# Side-chain swaps in a nanobody against a DUF2203 protein

The target is a DUF2203 family protein from Chloroflexota: MTRYFTLEEAQELVNWLEEIFNGLSKLLKRLDELNDNIEQLENPVISNGLDDVVTQRIESMEQELSQTLTKINEQIQTVHQRGILVKSIQNGLVDFPYIFEDREVYLCWHSGEQEIKYWHEIDTGFPGRKPL

The starting binder is a 118-residue nanobody: QVQLVESGGGLVQPGGSLRLSCVASGFTDDSYSSNWFRQAPGKEREFVAGVTRKGDIKYYADSVKGRFTVSRDDAKNTVYLQMNSLKPEDTGVYYCKRYYEIIGMSLWGQGTQVTVSS

Predicted structure:
């Protein structure tokens, strides 16, 4: 069952969301680094003569990648448990279910914004957001 | 613990069938597209089959079209590759890849071996 927010309720969560997304940004950066490093080490041109050492290094990075994904998932679920929709960690986007003139829309927040100033139709997303 | 895990590979005779599974555990988002790749020894990894985020569009490499079918079961967080009429040239390690929109990146499994041989 969808929880709907008032603008005031959503505004009270902005500072908390910013802290969550600062943490998620660091985790996502590490995830991206691990993924790039693993892809480089799996390049067939590089594999000659280093298979055992390369294999152990990849395995270690895959373990850290898994741990990082678990932490990201836990943070996403904390936001979802409040009824807030995480749309993108990379872009720092969340939506709040909101009722406007008897229809469902989203209040839109972008990481770095000091307050919620925008809304959009359910099907337009961030590019279609409009000032409150 | 959160990673893609392929299973269902093995040794099979030409003309046989296998079904591969790709399961994600510990990451529950269902907004992803998924592709299967394979790699034979000494060869580059090649695309095999894919399915879009909604599961409404499926596409295949010419070499497997008509023999392989990709599908999703979101209740089990699983993507399948049904491989029929297998040929020796289908031999290789099969990898699952998922692109997750929420994190803006792809995740890979470690692969499962498929061997088609008498």
């Amino acid at each position: 069952m969808t929880r709907y927010f008032t603008l005031e309720e959503a505004q009270e969560l902005v500072n908390w969301l910013e802290e969550i997304f600062n943490g998620l940004s660091k985790l996502l950066k590490r995830l991206d680094e691990l993924n790039d490093n693993i892809e480089q080490l799996e390049n067939p041109v590089i594999s000659n003569g280093l298979d055992d050492v390369v294999t152990q290094r990849i395995e270690s990075m895959e373990q850290e990648l898994s741990q990082t994904l678990t932490k990201i998932n836990e943070q996403i679920q904390t936001v979802h448990q409040r009824g807030i929709l995480v749309k993108s960690i990379q872009n720092g986007l969340v939506d709040f279910p909101y009722i406007f003139e008897d229809r469902e829309v989203y209040l839109c927040w972008h990481s770095g914004e000091q307050e919620i100033k925008y809304w959009h139709e359910i099907d337009t997303g961030f590019p279609g957001r409009k000032p409150l | 613990q959160v990673q893609l895990v392929e299973s269902g590979g093995g040794l099979v005779q030409p003309g046989g069938s296998l079904r591969l599974s790709c399961v994600a555990s510990g990451f529950t988002d269902d907004s992803y597209s998924s592709n299967w790749f394979r790699q034979a020894p000494g060869k580059e990894r090649e695309f095999v089959a894919g399915v879009t985020r909604k599961g409404d569009i499926k596409y295949y490499a010419d070499s497997v079209k008509g023999r392989f079918t990709v599908s999703r079961d979101d209740a089990k967080n699983t993507v399948y590759l049904q491989m029929n009429s297998l040929k020796p040239e289908d031999t290789g390690v099969y990898y699952c890849k998922r692109y997750y929109e929420i994190i803006g990146m792809s995740l890979w499994g470690q692969g499962t071996q498929v061997t088609v041989s008498s």

Residues are numbered sequentially along each chain, not by an antibody scheme. All structures and binding outcomes here are predictions, with no laboratory measurement behind them.

The site is mostly helical. One stretch of the target presents Leu28, Leu31, Asp32 and Asn35, and another presents Ser66, Leu69, Thr70, Ile72, Asn73 and Ile76. Beside them, a strand and loop run from Val86 to Gln90.

The starting binder covers this surface with Ile102, Ile103, Met105 and Leu107 from CDR3, its third binding loop. Phe27 and Thr28 in CDR1 and the first two framework residues also make contact. Each variant is built on and compared with the reference, the best design so far, which begins as this nanobody.

## 1. Lysine in place of Gly104

Relative to the reference, lysine in place of Gly104 is predicted to bind about the same. This CDR3 glycine only grazes target Gln90, whereas the long lysine rests against it. However, binder Ile102 loses its contact with target Ile76 and its backbone hydrogen bond to Ile89, and binder Met105 leaves target Asp32. The gain and losses may cancel, and the reference stands.

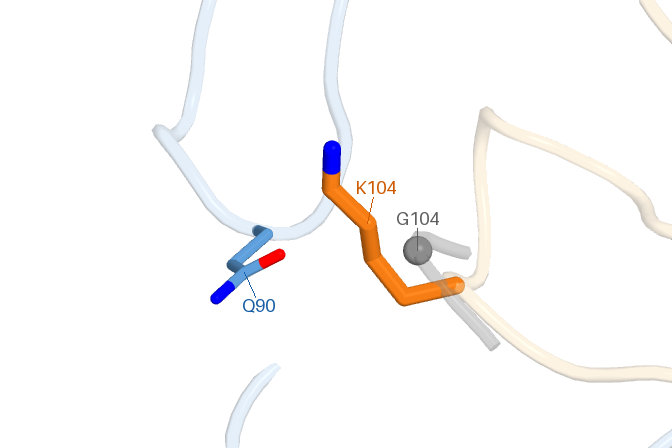
Lysine in place of Gly104 near target Gln90, with the old side chain gray, the new one orange and target residues blue. Dashes in these pictures mark polar contacts in a single prediction; a bond that most other predictions lack is treated as absent in the text.

## 2. Leucine in place of Ile102, alanine in place of Met105

In simulations of the complex, the variant with leucine in place of Ile102 and alanine in place of Met105 is predicted to bind far less favorably. In the reference, Ile102 lies against target Ile76 and Val86 and forms a backbone-to-backbone hydrogen bond with Ile89, while Met105 covers target Leu31 and Asp32. The variant has no reliable pose. Reshaping one hydrophobic anchor while shortening another may remove too much support, and both swaps are dropped.

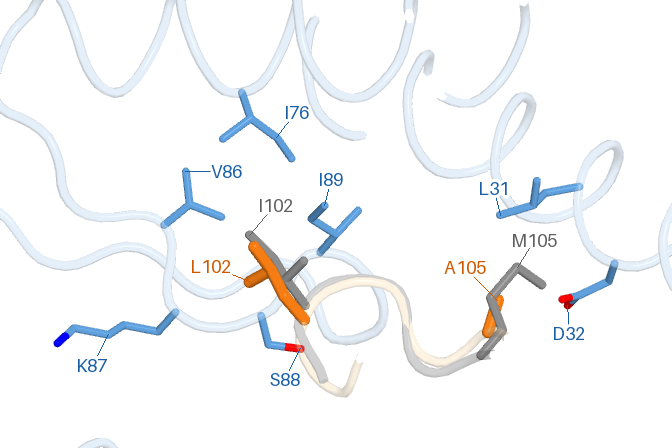
Leucine at 102 and alanine at 105, with target Leu31, Asp32, Ile76 and Val86 through Ile89.

## 3. Leucine in place of Phe27, leucine in place of Ile103

Scoring leucine in place of both Phe27 and Ile103 suggests better binding. In CDR1, phenylalanine sits against target Leu69 and Asn73, and the smaller leucine only brushes these and Ile76. In CDR3, Leu103 keeps isoleucine's contact with target Leu28 and adds Leu69, perhaps because it branches farther from the backbone.

Binder Ser106 also gains a backbone hydrogen bond to target Asn35, while binder Thr28 loses one to Asn73. The credit belongs to the pair, and this variant becomes the reference.

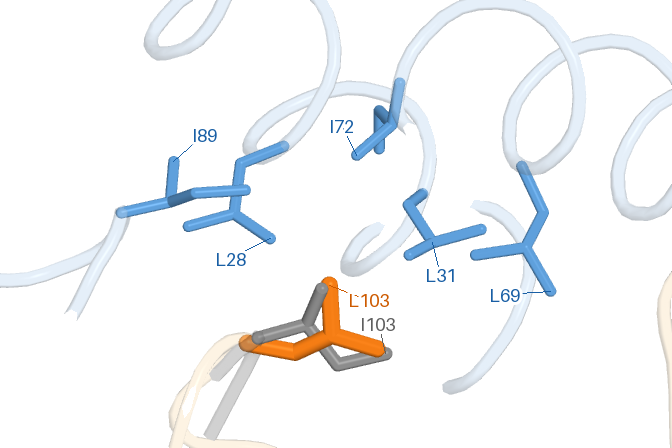
Leucine in place of Ile103, among target Leu28, Leu31, Leu69, Ile72 and Ile89.

## 4. Tyrosine in place of Ile102, asparagine in place of Leu103

The predicted outcome of tyrosine in place of Ile102 and asparagine in place of Leu103 is a large loss of binding. The model cannot place this variant with confidence. Tyrosine may be too bulky for isoleucine's spot beside target Ile76 and Val86, and asparagine offers a polar amide where leucine meets target Leu28 and Leu69. Either could be responsible, and neither is kept.

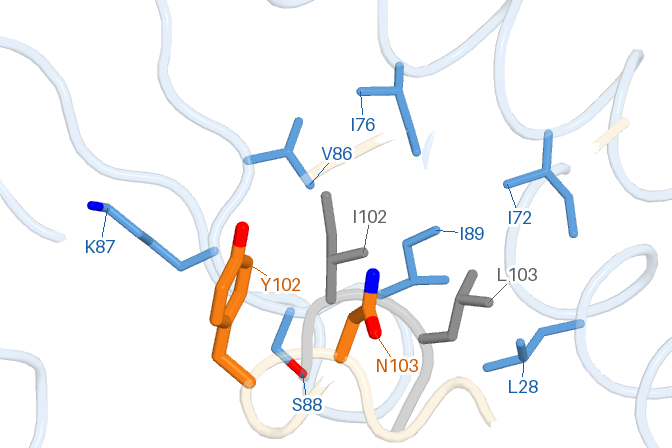
Tyrosine at 102 and asparagine at 103, laid onto the reference pose near target Leu28, Ile72, Ile76 and Val86 through Ile89.

## 5. Glutamine in place of Ser106

Compared with the reference, glutamine in place of Ser106 is expected to bind about as well. Both residues hydrogen-bond to target Asn35 through the binder's backbone, which may explain why the side chain matters little. Binder Met105 picks up target Leu28 without a clear predicted benefit, so serine stays.

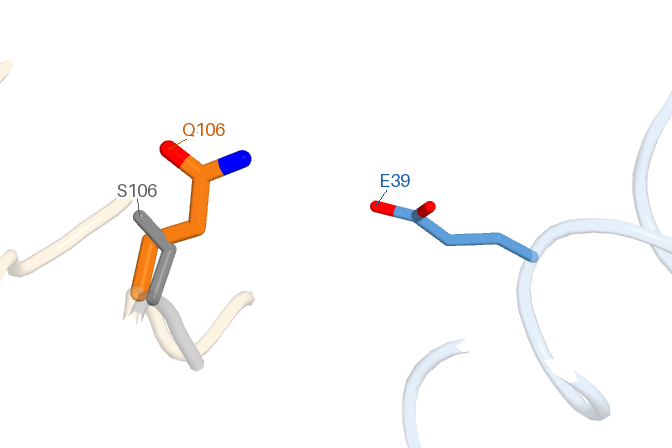
Glutamine in place of Ser106, with target Glu39.

## 6. Isoleucine in place of Leu103, tyrosine in place of Leu107

With isoleucine in place of Leu103 and tyrosine in place of Leu107, the simulated complex is far less favorable. Both reference leucines touch target Leu69, and Leu103 also reaches Leu28. No dependable pose emerges for the variant. Isoleucine at 103 is compatible with a pose in the starting design, so crowding by the tyrosine is a plausible cause, though not an isolated one. The reference is unchanged.

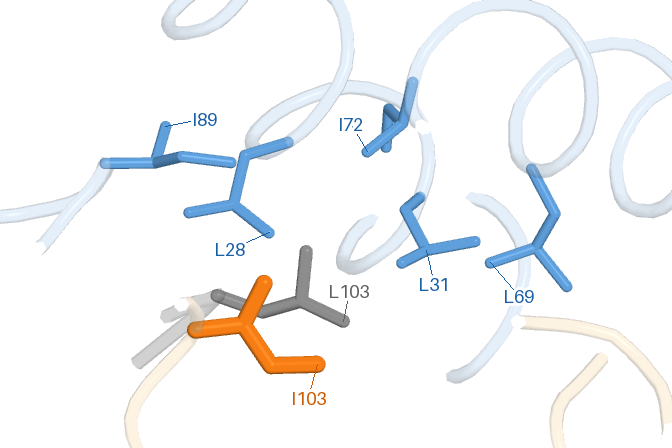
Isoleucine in place of Leu103, with target Leu28, Leu31, Leu69, Ile72 and Ile89.

## 7. Serine in place of Ile57, tyrosine in place of Ser106

Scoring serine in place of Ile57 together with tyrosine in place of Ser106 points to better binding. Position 57, in CDR2, has no lasting target contact before or after. Tyr106 only skims target Asn35, where serine makes a backbone hydrogen bond.

Elsewhere, binder Val2 gains target Asn73 and binder Met105 gains target Leu28. The interface may settle slightly differently, but the swapped residues' own contacts do not explain the result. Both swaps enter the reference.

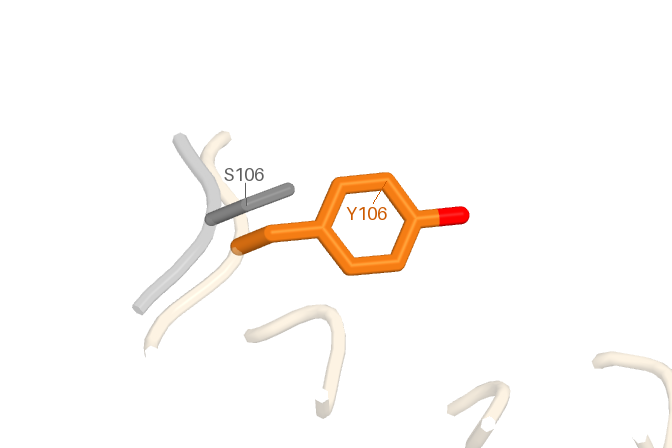
Tyrosine in place of Ser106, with no target residue close enough to draw.

## 8. Alanine in place of Ile102, tyrosine in place of Leu103

The computed outcome of alanine in place of Ile102 and tyrosine in place of Leu103 is a steep loss of binding. In the current reference, Leu103 nestles among target Leu28, Leu31 and Ile72, and Ile102 still holds Ile76 and Val86. The variant's placement is uncertain. Alanine could leave a gap while tyrosine overfills the space next door, and the pair is discarded.

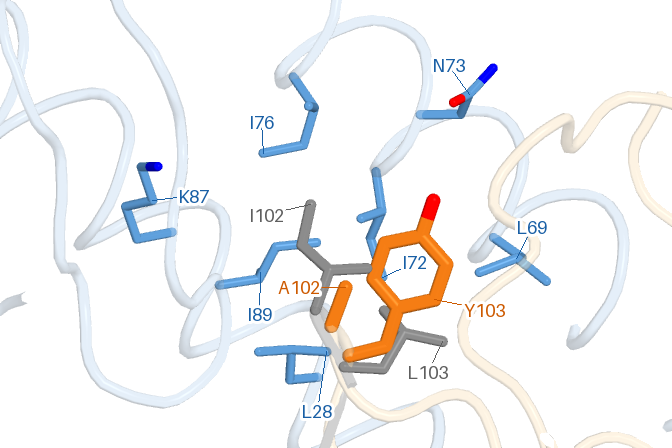
Alanine at 102 and tyrosine at 103, with target Leu28, Leu69, Ile72, Asn73, Ile76, Lys87 and Ile89.

## 9. Arginine in place of Glu101, leucine in place of Gly104

Relative to the reference, arginine in place of Glu101 with leucine in place of Gly104 is predicted to bind much worse. Glu101 has no persistent target contact and Gly104 only grazes target Gln90, so lost contacts hardly explain why the variant lacks a trustworthy pose. The charge reversal or the branched leucine might disturb CDR3, although lysine at 104 is tolerated in variant 1. Neither swap is retained.

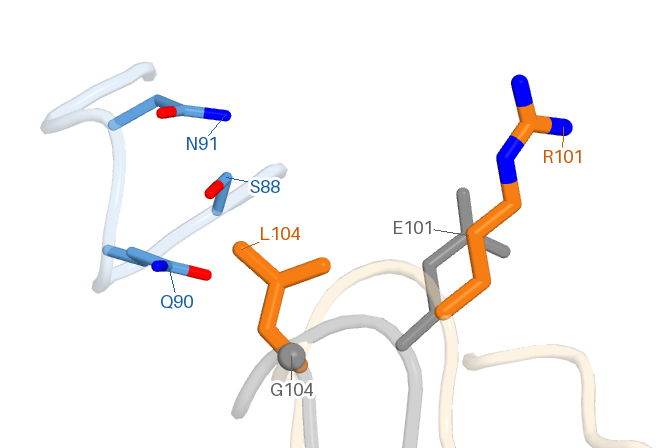
Arginine at 101 and leucine at 104, laid onto the reference pose beside target Ser88, Gln90 and Asn91.

## 10. Isoleucine in place of Met105

In simulations, the variant with isoleucine in place of Met105 is predicted to bind less favorably than the reference. Methionine spans target Leu28, Leu31 and Asp32, while isoleucine keeps only Leu31. Both are hydrophobic, so the likely difference is reach: isoleucine is shorter and branches close to the backbone. Methionine stays.

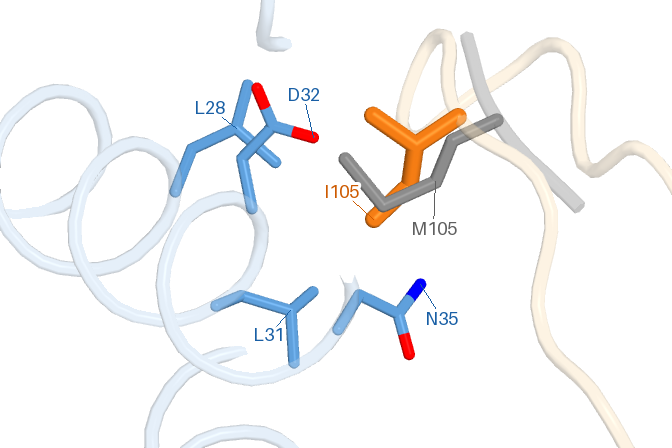
Isoleucine in place of Met105, facing target Leu28, Leu31, Asp32 and Asn35.

## 11. Methionine in place of Leu103, phenylalanine in place of Leu107

Scoring methionine in place of Leu103 and phenylalanine in place of Leu107 suggests much poorer binding. In the reference, Leu103 meets target Leu28, Leu31 and Ile72, and Leu107 meets Leu69. The variant yields no convincing pose even though both positions remain hydrophobic, which hints that shape matters. As in variant 6, a ring at 107 arrives with a swap at 103, so the cause is unresolved. Both leucines remain.

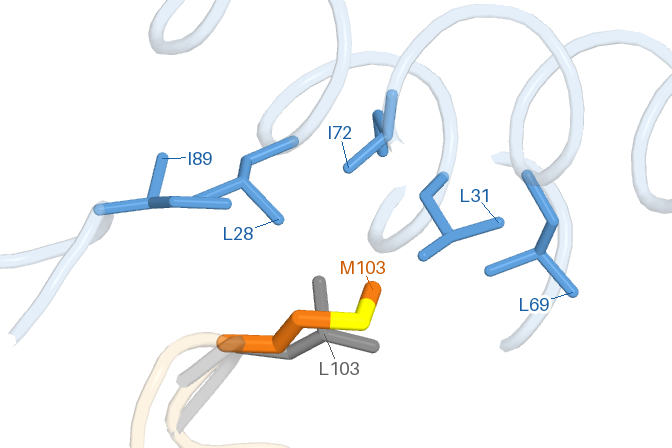
Methionine in place of Leu103, with target Leu28, Leu31, Leu69, Ile72 and Ile89.

## 12. Isoleucine in place of Leu103, leucine in place of Met105

The modelled outcome of isoleucine in place of Leu103 and leucine in place of Met105 is a large loss of binding. Leu105 preserves methionine's contacts with target Leu28, Leu31 and Asp32. Ile103 keeps target Leu28 but trades Leu31 and Ile72 for Ile89. That shift away from the helices may be costly, though touching the same residues does not prove that Leu105 fits equally well. The reference stands.

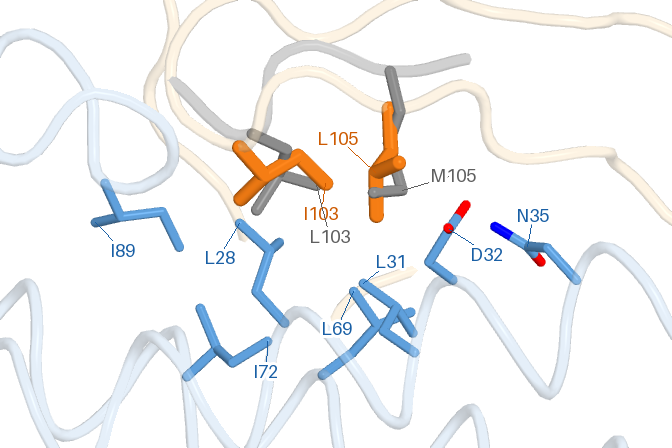
Isoleucine at 103 and leucine at 105, with target Leu28, Leu31, Asp32, Asn35, Leu69, Ile72 and Ile89.

## 13. Alanine in place of Met105, asparagine in place of Leu107

Against the reference, alanine in place of Met105 with asparagine in place of Leu107 is expected to bind far worse. The model finds no secure placement. Alanine is presumably too short to cover target Leu28, Leu31 and Asp32 as methionine does, and asparagine is a poorer partner than leucine for the nonpolar target Leu69. Both swaps are set aside.

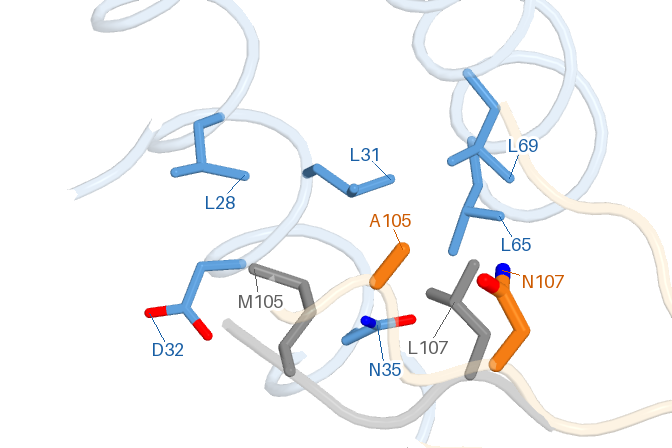
Alanine at 105 and asparagine at 107, laid onto the reference pose near target Leu28, Leu31, Asp32, Asn35, Leu65 and Leu69.

## 14. Phenylalanine in place of Leu27

In the simulated complex, the variant with phenylalanine in place of Leu27 is predicted to bind far less favorably. Leucine rests on target Asn73 in the reference, and restoring the ring leaves no reliable pose. Since the starting design accommodates phenylalanine, the preference appears to depend on context: the swaps adopted since may leave it less room. Leucine is kept.

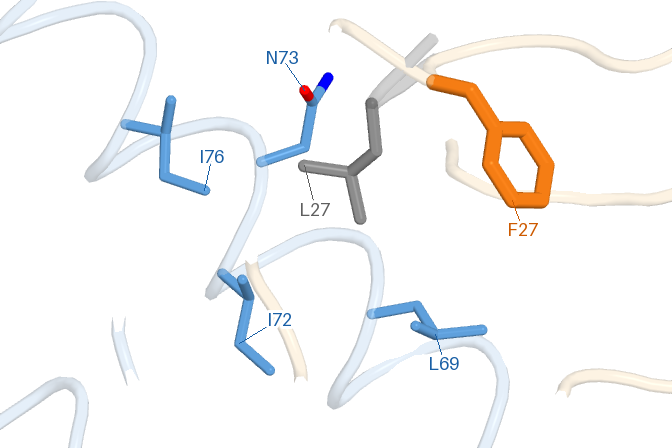
Phenylalanine in place of Leu27, laid onto the reference pose by target Leu69, Ile72, Asn73 and Ile76.

## 15. Asparagine in place of Leu27, asparagine in place of Glu101

Scoring asparagine in place of both Leu27 and Glu101 suggests far poorer binding. Leu27 lies against target Asn73, Glu101 has no regular target partner, and the variant cannot be positioned with confidence. Losing a nonpolar side chain at 27 may matter, as may an indirect effect of 101 on its loop. The reference is retained.

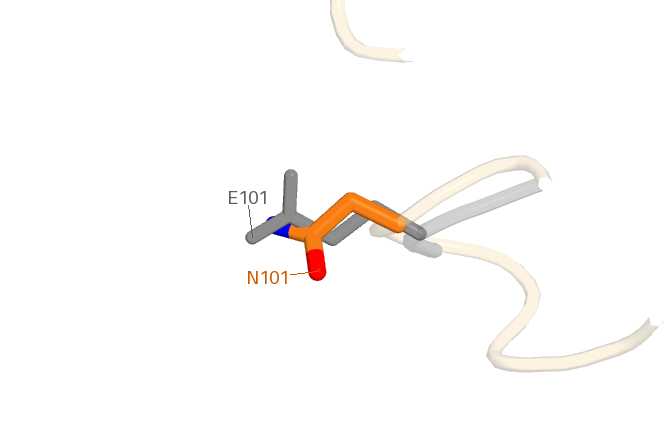
Asparagine in place of Glu101, laid onto the reference pose, with no target residue near enough to draw.

## 16. Isoleucine in place of Gly26

The predicted outcome of isoleucine in place of Gly26 is a large gain in binding. This CDR1 glycine makes no lasting contact, whereas isoleucine lies across target Ser66, Leu69 and Thr70. It plausibly buries helix surface that glycine, lacking a side chain, cannot cover.

The neighbors rearrange too. Binder Gln1 forms a backbone hydrogen bond to target Ser66, and binder Gln3 and Leu27 gain target Leu69. Binder Val2 and Leu107 both let go of Leu69, and Val2 also leaves target Asn73. This variant becomes the reference.

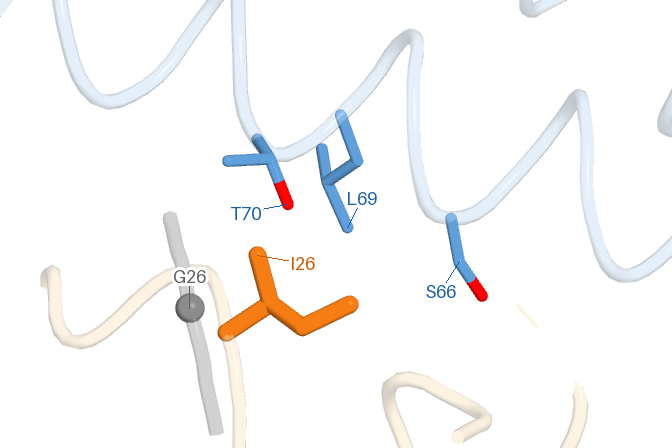
Isoleucine in place of Gly26 beside target Ser66, Leu69 and Thr70, with the old binder laid onto the new pose.

## The resulting design

The best design overall is variant 16: QVQLVESGGGLVQPGGSLRLSCVASILTDDSYSSNWFRQAPGKEREFVAGVTRKGDSKYYADSVKGRFTVSRDDAKNTVYLQMNSLKPEDTGVYYCKRYYEILGMYLWGQGTQVTVSS

It differs from the start at Ile26, Leu27, Ser57, Leu103 and Tyr106. It is predicted to bind far better, and its interface is modelled with confidence.

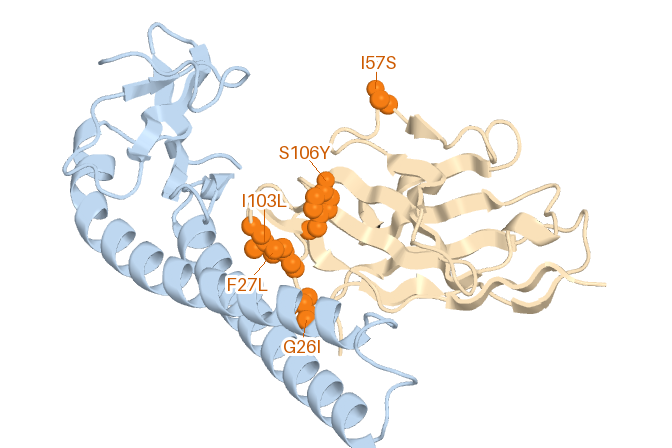
The whole final complex, with the target pale blue, the binder pale orange and side chains that differ from the start as orange spheres.

## What this target wants from a binder

The predictions favor aliphatic side chains of particular shapes in two loops. In CDR1, they favor isoleucine at 26, over target Ser66, Leu69 and Thr70, and leucine at 27, against Leu69 and Asn73. Each preference is supported by a single swap.

In CDR3, they favor a side chain with methionine's reach at 105, over target Leu31 and Asp32. They also favor leucine at 103, against target Leu28, and isoleucine at 102, against Ile76 and Val86 with its backbone bonded to Ile89. The evidence for these two comes only from paired swaps.

Polar contacts complete the final model. The backbones of binder Gln1 and Tyr106 hydrogen-bond to target Ser66 and Asn35, and binder Gln110 bonds to target Glu62. Position 106 accepts varied side chains, and the role of Ser57 is unexplained.

The predictions argue against isoleucine at 105 and against returning phenylalanine to 27 once the other swaps are in. Paired swaps also counsel caution with alanine at 102 or 105, aromatic rings at 102, 103 or 107, asparagine at 27, 103 or 107, and replacing Glu101. The clearest single predicted gain comes from adding a hydrophobic side chain beside the existing contacts while leaving the CDR3 sequence intact.